# Editing a minibinder against invasion protein IagB

The target was invasion protein IagB from Acidithiobacillus.

Target sequence: MFVHDSFHGTPISCIQQASRTYAVPRRDIFALMKNEGGTPGIAVRDSNGTQDLGPMQVNTCHLPFLRSYGYSYRVLKNNACANVMAGTWVFARCLAITGNLLSAAACYNAGPGNLAAAWQDGYVQRFAAHLGLQIQGAPIQSQPSAIPAGLSIGG

Starting minibinder: MNFDEFFDTSSLTEEERPVYELFKALLEEAGGDKEIQRRVFRHFKARHPEFMEKLLGSNADKFAEFLR

The two are predicted to dock like this:
């Protein structure tokens, strides 16, 4: 007998594989997916002309880099396992750039050059809440331009 | 700047390949910004210690000094 477990249309085994590959705890991936609210086949247009794709709402600004790993627009939009692997790559990239979990969530949402927008929109606060983290009374604001302009991929 | 002289990729697994590509891409995209490159280095040392040991081997101290 087989038990089929999924989260936002994504097999749990794929989430575990992404977690293992990039050393991102599953709870962080779940929190991002809860914040994003995506599912396979979803494409949401962003105000800057890009789109957010699939379960993790991976932004199309990452396509120039992701294509070298076989991640086309269609794959990111429709293939849940590929989407979660790519989205976890984006978050791992953000963790490496910012060095901080909450800043990495801001980076995931708004890009490394616009962290303040994610705080202002409540994205980071919702991410922290999904993890059971308290951010009241702590420095919760990040410098909007802490990342050099030469690292524009996420922005 | 050519980071490849510090790296030994001969024993990386298929699962480690994407980690290597991310690490290399982040170092190159930092464009010589040593603060960002050191942050990337610390991140990978903390999260991927076995991968980093394979990749750098005896070059670890030399690479850390290169990023200083």
């Amino acid at each position: 007998m087989f038990v089929h477990d999924s989260f936002h249309g994504t097999p749990i085994s794929c989430i575990q594989q992404a977690s293992r590959t990039y050393a991102v705890p599953r709870r962080d991936i779940f929190a991002l997916m809860k914040n994003e609210g995506g599912t396979p086949g979803i494409a949401v247009r962003d105000s800057n002309g890009t789109q957010d794709l699939g379960p993790m709402q991976v932004n199309t600004c990452h396509l120039p880099f992701l294509r070298s790993y076989g991640y086309s627009y269609r794959v990111l939009k429709n293939n849940a396992c590929a989407n979660v692997m790519a989205g976890t790559w984006v978050f791992a990239r953000c963790l490496a750039i910012t060095g901080n979990l909450l800043s990495a969530a801001a980076c995931y949402n708004a890009g490394p050059g616009n962290l303040a927008a994610a705080w202002q929109d409540g994205y980071v606060q919702r991410f922290a809440a999904h993890l059971g983290l308290q951010i009241q009374g702590a420095p919760i604001q990040s410098q909007p331009s802490a990342i050099p302009a030469g690292l524009s991929i996420g922005g | 700047m050519n980071f490849d002289e510090f790296f030994d990729t001969s024993s990386l697994t298929e699962e480690e390949r994407p980690v290597y590509e991310l690490f290399k891409a982040l170092l190159e995209e930092a464009g010589g910004d040593k603060e960002i490159q050191r942050r990337v280095f610390r991140h990978f040392k903390a999260r991927h210690p076995e991968f980093m040991e394979k990749l750098l081997g005896s070059n670890a101290d030399k690479f850390a000094e290169f990023l200083r």

All structures and effects described here came from computational prediction, and none was confirmed by experiment.

## Helix 2 and the adjoining loop

Round 1 put threonine in place of Ala46, a residue of the binder's helix 2 with no persistent target contact. The edit was predicted to be neutral. Threonine also stayed clear of the target, which probably explains the indifference, and the starting design remained the reference.

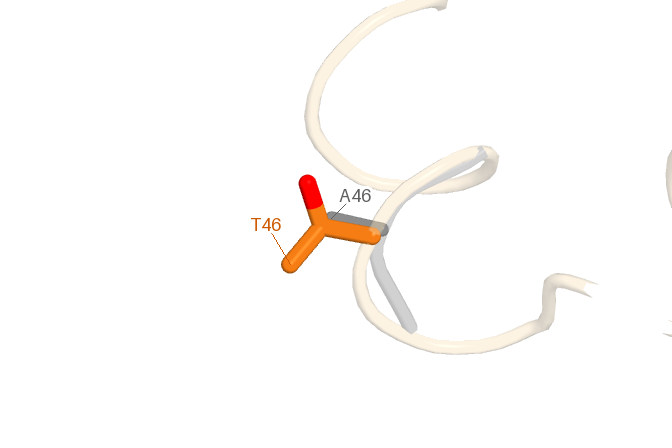
Threonine in place of Ala46, with no target residue near enough to draw; in close-ups, old side chains are gray, new ones orange and target residues blue. Each close-up shows one of several predicted models, with close polar atoms joined by dashes; the text counts only contacts that most of the models share.

Round 2 introduced tyrosine in place of His43, which lay against target Leu95 and Ala96, and phenylalanine in place of the loop residue His48, which met target Tyr22 and Ala23. The modelled interaction got weaker. Both new rings kept the same partners, but binder Arg47 no longer rested on target Ala23, suggesting that the larger rings disturbed their neighbor.

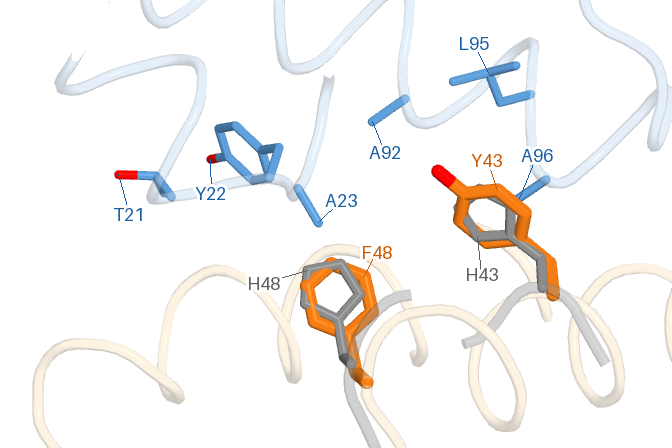
The edits at His43 and His48, with target Tyr22, Ala23, Leu95 and Ala96.

Round 3 combined alanine in place of Glu15, histidine in place of Glu21 and proline in place of Arg47. In helix 1, Glu15 had grazed target Arg20 and Thr21, and Glu21 had touched target Tyr69; in helix 2, Arg47 had hydrogen-bonded to the backbone of target Ala23. Predicted affinity was far lower, and no reliable placement emerged. Proline cannot donate that bond and disrupts helices, making it a plausible but unproven cause.

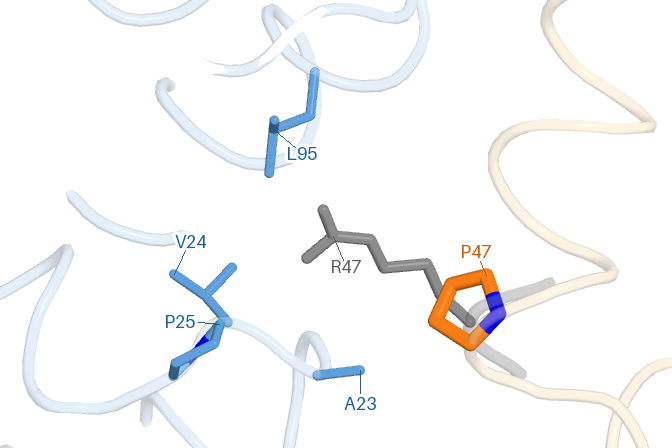
Proline in place of Arg47, overlaid on the reference pose near target Ala23, Val24 and Pro25.

Round 4 tested tyrosine in place of Arg39, which hydrogen-bonded to the backbone of target Ile97 and lay along Thr98 and Gly99. This edit was predicted to be strongly deleterious, leaving the binder's position uncertain. A rigid, bulky ring probably fitted poorly where a flexible side chain had reached the target backbone.

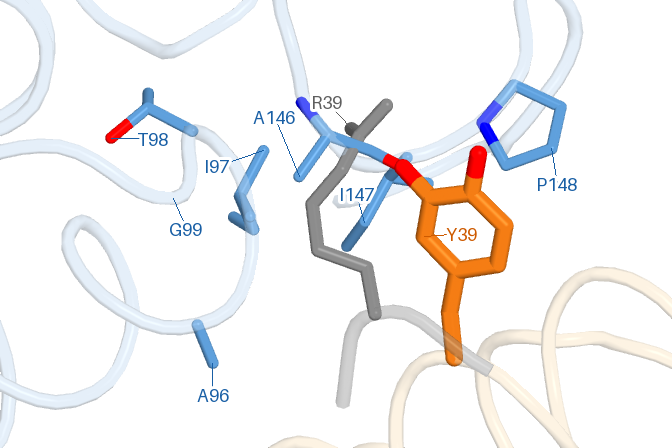
Tyrosine in place of Arg39, with target Ala96, Ile97, Thr98 and Gly99.

Round 5 paired valine in place of the same Arg39 with tryptophan in place of Val40, which only brushed target Ala96. The modelled interface deteriorated sharply, and the complex could not be placed with confidence. Valine offers no side-chain hydrogen bond and tryptophan may have crowded the helix, but their effects were not separated.

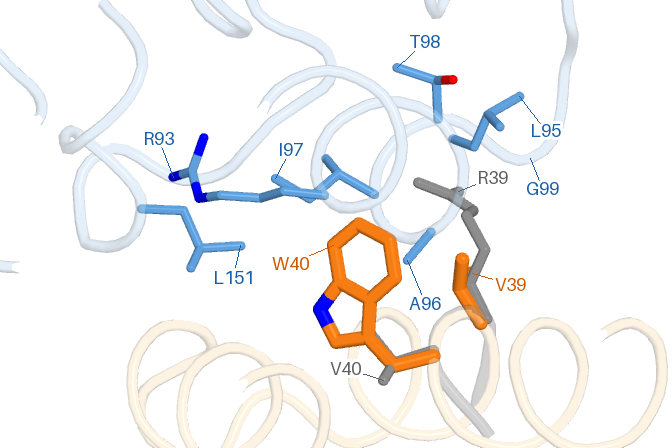
The edits at Arg39 and Val40, overlaid on the reference pose near target Ala96, Ile97 and Thr98.

## Helix 1 and its aromatic neighbors

Round 6 brought glutamate in place of Asp4, arginine in place of Pro18 and phenylalanine in place of Glu21. Asp4 sat in a loop without stable target contacts, Pro18 touched target Tyr22, and Glu21 touched target Tyr69. The combination was predicted to strengthen binding and became the reference.

Glu4 stayed out of the interface, while Arg18 spread across target Thr21, Tyr22 and Met85, and Phe21 lay against Tyr69. A longer reach and a ring beside an aromatic partner could both have helped. The binder also shifted, losing the Arg39 hydrogen bond, the contact of Leu26 with target Arg93, and the packing of Arg47 against target Ala23.

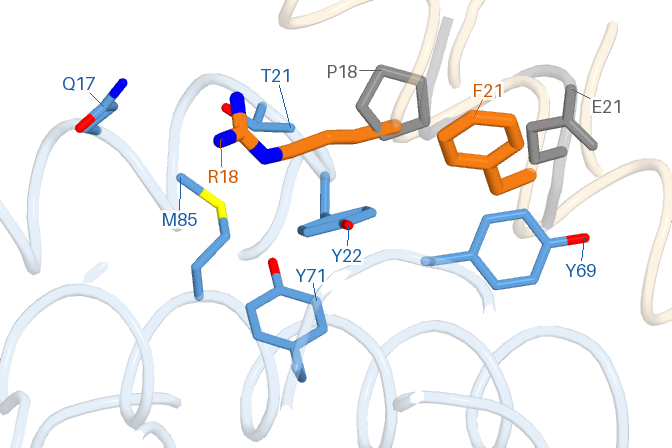
The edits at Pro18 and Glu21, with target Thr21, Tyr22, Tyr69 and Met85.

Round 7 placed glutamate in place of Arg18 and methionine in place of Phe21, both in the contacts just described, with histidine in place of Arg47, which still bonded to the target's Ala23 backbone. The modelled interaction got much weaker. In an altered pose, Glu18 hydrogen-bonded to target Tyr22 and Tyr71, Met21 met Phe65, Tyr69 and Trp89, and His47 scarcely reached Ala23. The added contacts evidently did not compensate, perhaps because the backbone bond was gone.

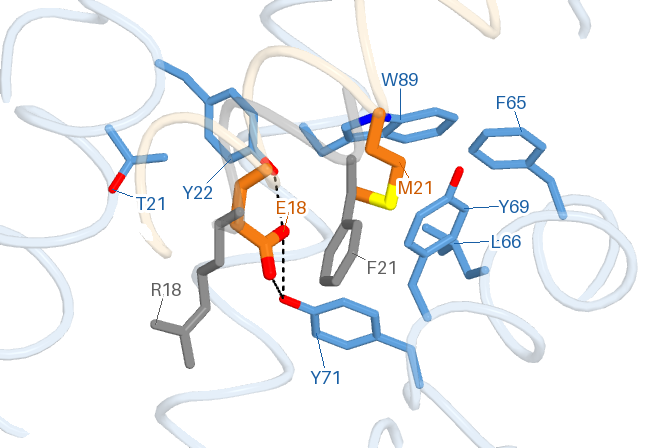
The edits at Arg18 and Phe21, with target Tyr22, Phe65, Tyr69, Tyr71 and Trp89.

## The flanking arginines of target and binder

Round 8 used glutamine in place of Glu15 and arginine in place of Glu29, helix 1 residues that formed salt bridges with target Arg20 and Arg93, respectively. Predicted affinity fell steeply. The binder moved, Gln15 hydrogen-bonded to target Thr21, and Arg29 touched Ile97 while lying close to Arg93. The lost charge pairs and new repulsion were the likely reasons.

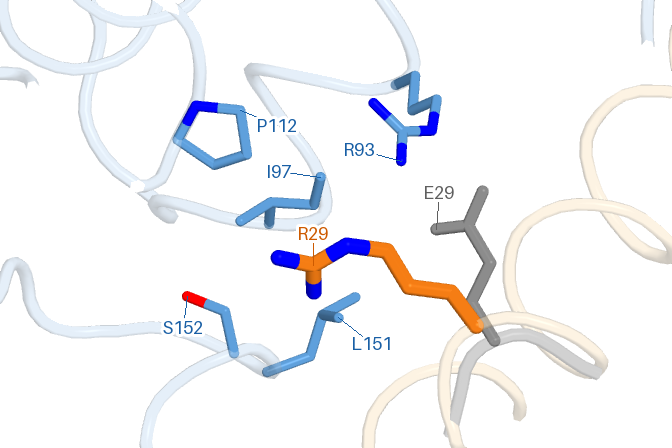
Arginine in place of Glu29, with target Arg93 and Ile97.

Round 9 examined tyrosine in place of Arg47, the hydrogen-bond donor to the backbone of target Ala23. The edit was predicted to weaken binding. The ring leaned on Ala23 in a shifted pose without forming the bond, suggesting that nonpolar contact was an inadequate substitute.

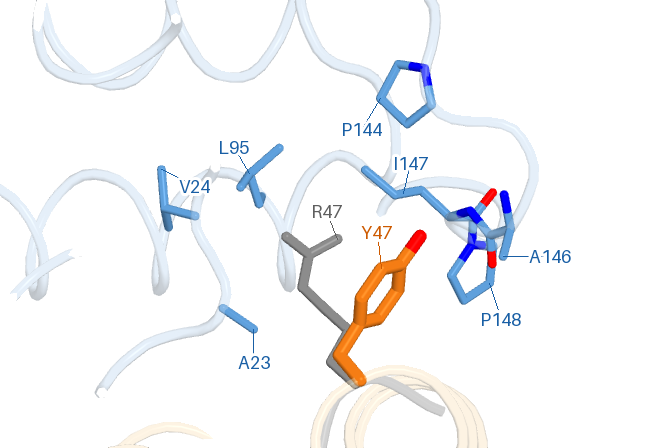
Tyrosine in place of Arg47, with target Ala23, Val24 and Leu95.

## The central patch and its surroundings

Round 10 combined serine in place of Phe21, aspartate in place of Leu22 and tyrosine in place of His43. Phe21 had rested on target Tyr69, Leu22 among target Tyr22, Trp89, Ala92 and Arg93, and His43 on target Leu95 and Ala96. The set was predicted to be highly deleterious and gave no dependable complex. Putting a charge in Leu22's largely nonpolar site was probably costly, although the other edits may have contributed.

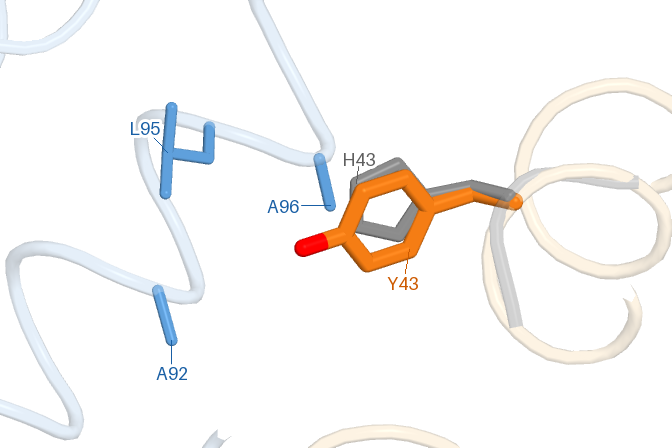
Tyrosine in place of His43, overlaid on the reference pose near target Ala92, Leu95 and Ala96.

Round 11 introduced alanine in place of Glu15, tyrosine in place of Leu22 and lysine in place of Glu29, changing the central leucine and the partners of target Arg20 and Arg93. The modelled interface deteriorated badly, with no trustworthy pose. Neither salt bridge was possible any longer, and tyrosine may have been too large for the leucine's site.

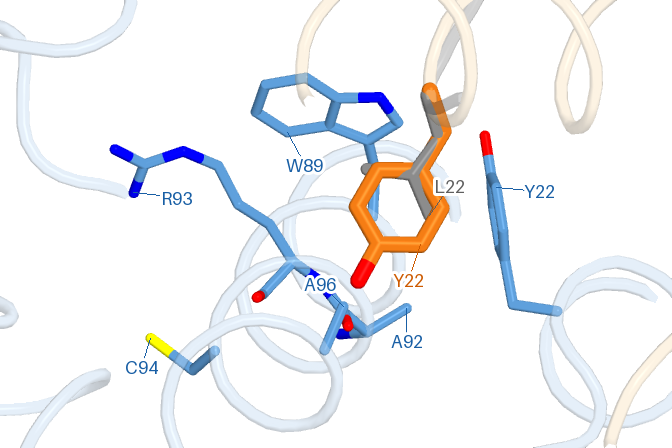
Tyrosine in place of Leu22, overlaid on the reference pose near target Tyr22, Trp89, Ala92 and Arg93.

Round 12 set leucine in place of Phe21, arginine in place of Leu22 and isoleucine in place of Glu29. The old residues had engaged target Tyr69, the patch around Trp89, and Arg93, respectively. Predicted affinity was much lower, and the binding mode was unresolved. Arginine would bring positive charge near target Arg93 just as its acidic partner was removed, a plausible explanation.

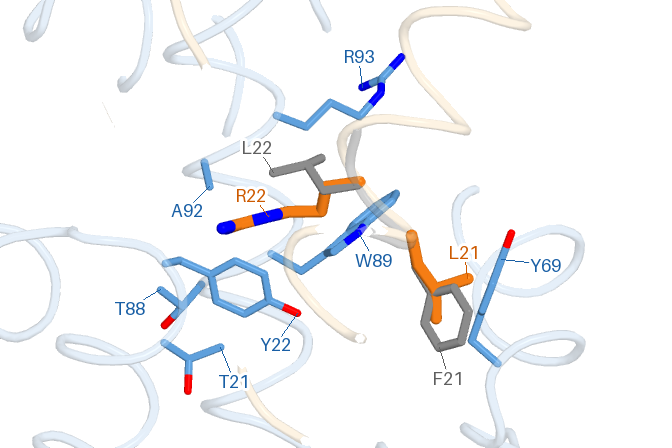
The edits at Phe21 and Leu22, overlaid on the reference pose near target Tyr22, Tyr69, Trp89 and Arg93.

Round 13 paired phenylalanine in place of Arg18, which covered target Thr21, Tyr22 and Met85, with methionine in place of Arg47, the partner of target Ala23. The modelled interaction became far weaker, and the binder had no well-defined position. Neither replacement can hydrogen-bond through its side chain, which may have mattered at these partly polar sites.

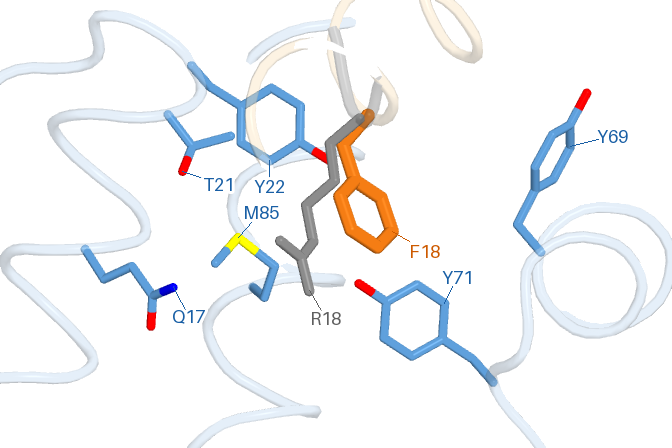
Phenylalanine in place of Arg18, overlaid on the reference pose near target Thr21, Tyr22 and Met85.

Round 14 tried methionine in place of Leu22, isoleucine in place of Glu29 and asparagine in place of Arg39. Leu22 had filled the central patch, Glu29 had paired with target Arg93, and Arg39 in this reference had touched only target Gly155. These edits were predicted to weaken binding greatly and yielded no credible arrangement. Methionine is a mild change, so the missing salt bridge may have shared the blame.

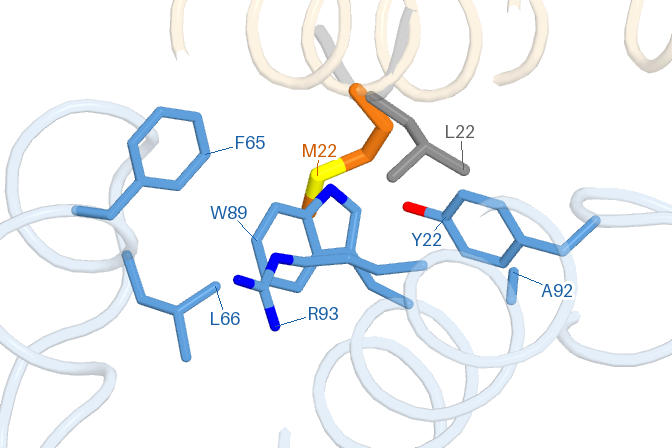
Methionine in place of Leu22, overlaid on the reference pose near target Tyr22, Trp89, Ala92 and Arg93.

## Where the binder meets target Phe65, Tyr22 and Ile97

Round 15 combined leucine in place of Phe21, valine in place of Ala25 and histidine in place of Arg39. Phe21 had contacted target Tyr69, Ala25 had skimmed Phe65 and Trp89, and Arg39 had met Gly155. The set was predicted to be neutral, so the reference was kept. In a shifted pose, Leu21 retained target Tyr69, Val25 pressed on Phe65, and His39 hydrogen-bonded to the Ala96 backbone. These replacements seemed to offer comparable chemistry, though gains and losses could have cancelled.

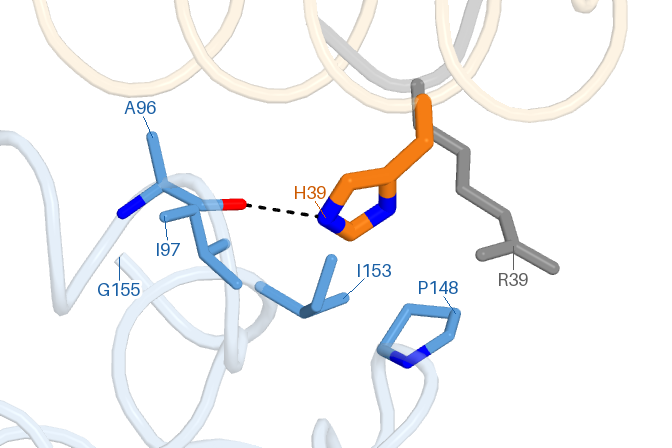
Histidine in place of Arg39, with target Ala96, Ile97 and Gly155.

Round 16 put glycine in place of Ala25, lightly touching target Phe65 and Trp89, and asparagine in place of Asp33, a loop residue with no lasting target contact. Predicted affinity was higher, and this variant became the reference. Gly25 only grazed target Phe65, and Asn33 remained outside the interface, so the contacts did not explain the gain.

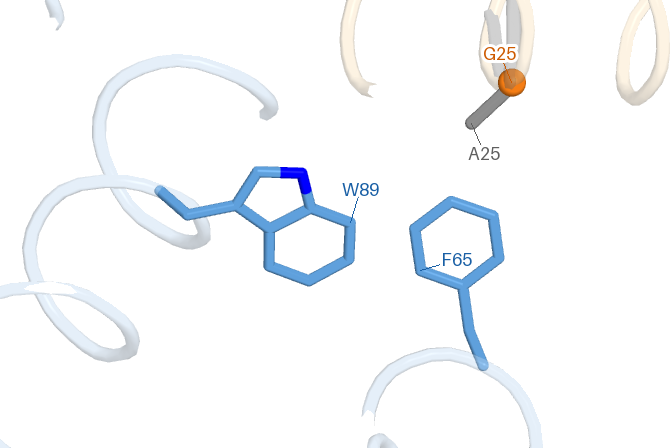
Glycine in place of Ala25, with target Phe65 and Trp89.

Round 17 joined phenylalanine in place of Arg18 with methionine in place of His43. Arg18 now hydrogen-bonded to target Tyr71 besides covering Thr21, Tyr22 and Met85, while His43 lay on Leu95 and Ala96. The pair was predicted to be severely deleterious, with no convincing pose. The result echoed round 13 and suggested that phenylalanine suited position 18 poorly, although it was never tested alone.

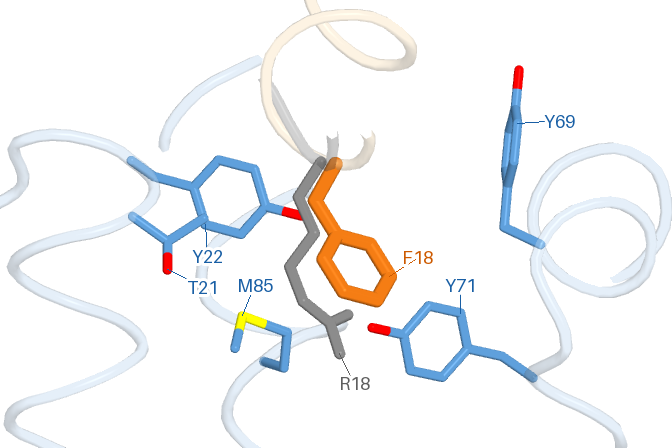
Phenylalanine in place of Arg18, with target Thr21, Tyr22, Tyr71 and Met85.

Round 18 tested serine in place of Leu26, a helix 1 residue resting on target Ile97. The modelled interface improved, and the edit was carried forward. Ser26 made only glancing contact with target Arg93, Ala96 and Ile97. However, binder Glu29 and Ile36 gained contact with Ile97, and Phe21 with target Leu66, while binder Val19 left target Thr21. The smaller side chain probably let its neighbors settle closer.

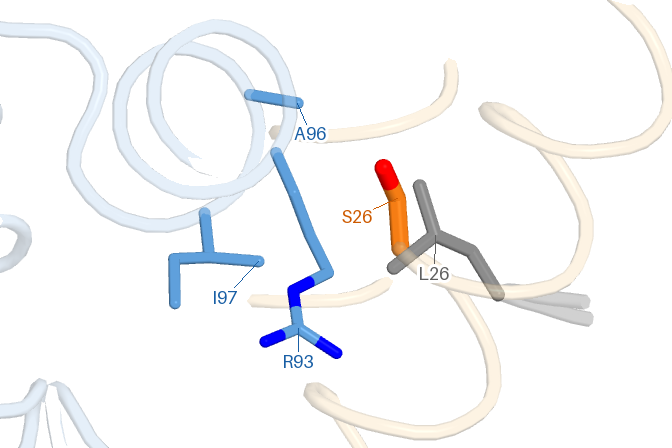
Serine in place of Leu26, with target Arg93, Ala96 and Ile97.

## The assembled interface

The round 18 design was the best overall, with a confidently modelled interface and far higher predicted affinity than the start. It carried Glu4, Arg18, Phe21, Gly25, Ser26 and Asn33.

Final minibinder: MNFEEFFDTSSLTEEERRVYFLFKGSLEEAGGNKEIQRRVFRHFKARHPEFMEKLLGSNADKFAEFLR

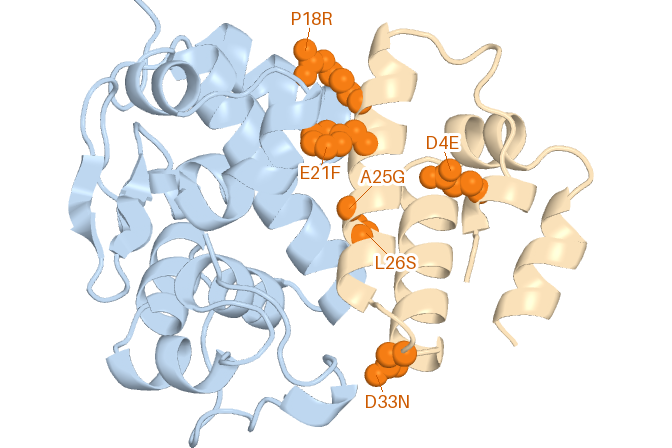
The final complex, with the target pale blue, the binder pale orange and side chains differing from the start as orange spheres.

The predictions favored a nonpolar center on helix 1, with binder Leu22 among target Tyr22, Trp89, Ala92 and Arg93. Beside it, Phe21 covered target Phe65, Leu66, Tyr69 and Trp89, although leucine was tolerated there in one combination. Small residues at binder positions 25 and 26 were favored, with direct evidence only for Ser26. On helix 2, Ile36 and Val40 supplied aliphatic contact around target Ile97, His43 met target Leu95 and Ala96, and the loop's His48 met target Tyr22 and Ala23.

Around this center, the predictions favored polar anchors: Arg18 bonding to target Tyr71, an acid at position 29 facing target Arg93, and long hydrogen-bond donors at positions 39 and 47 reaching the backbones of target Ile97 and Ala23. Tyrosine at either of those last positions was disfavored on its own. Replacing Leu22, removing the charge of Glu29, or putting phenylalanine at position 18 also appeared best avoided, although each was tested only alongside other edits.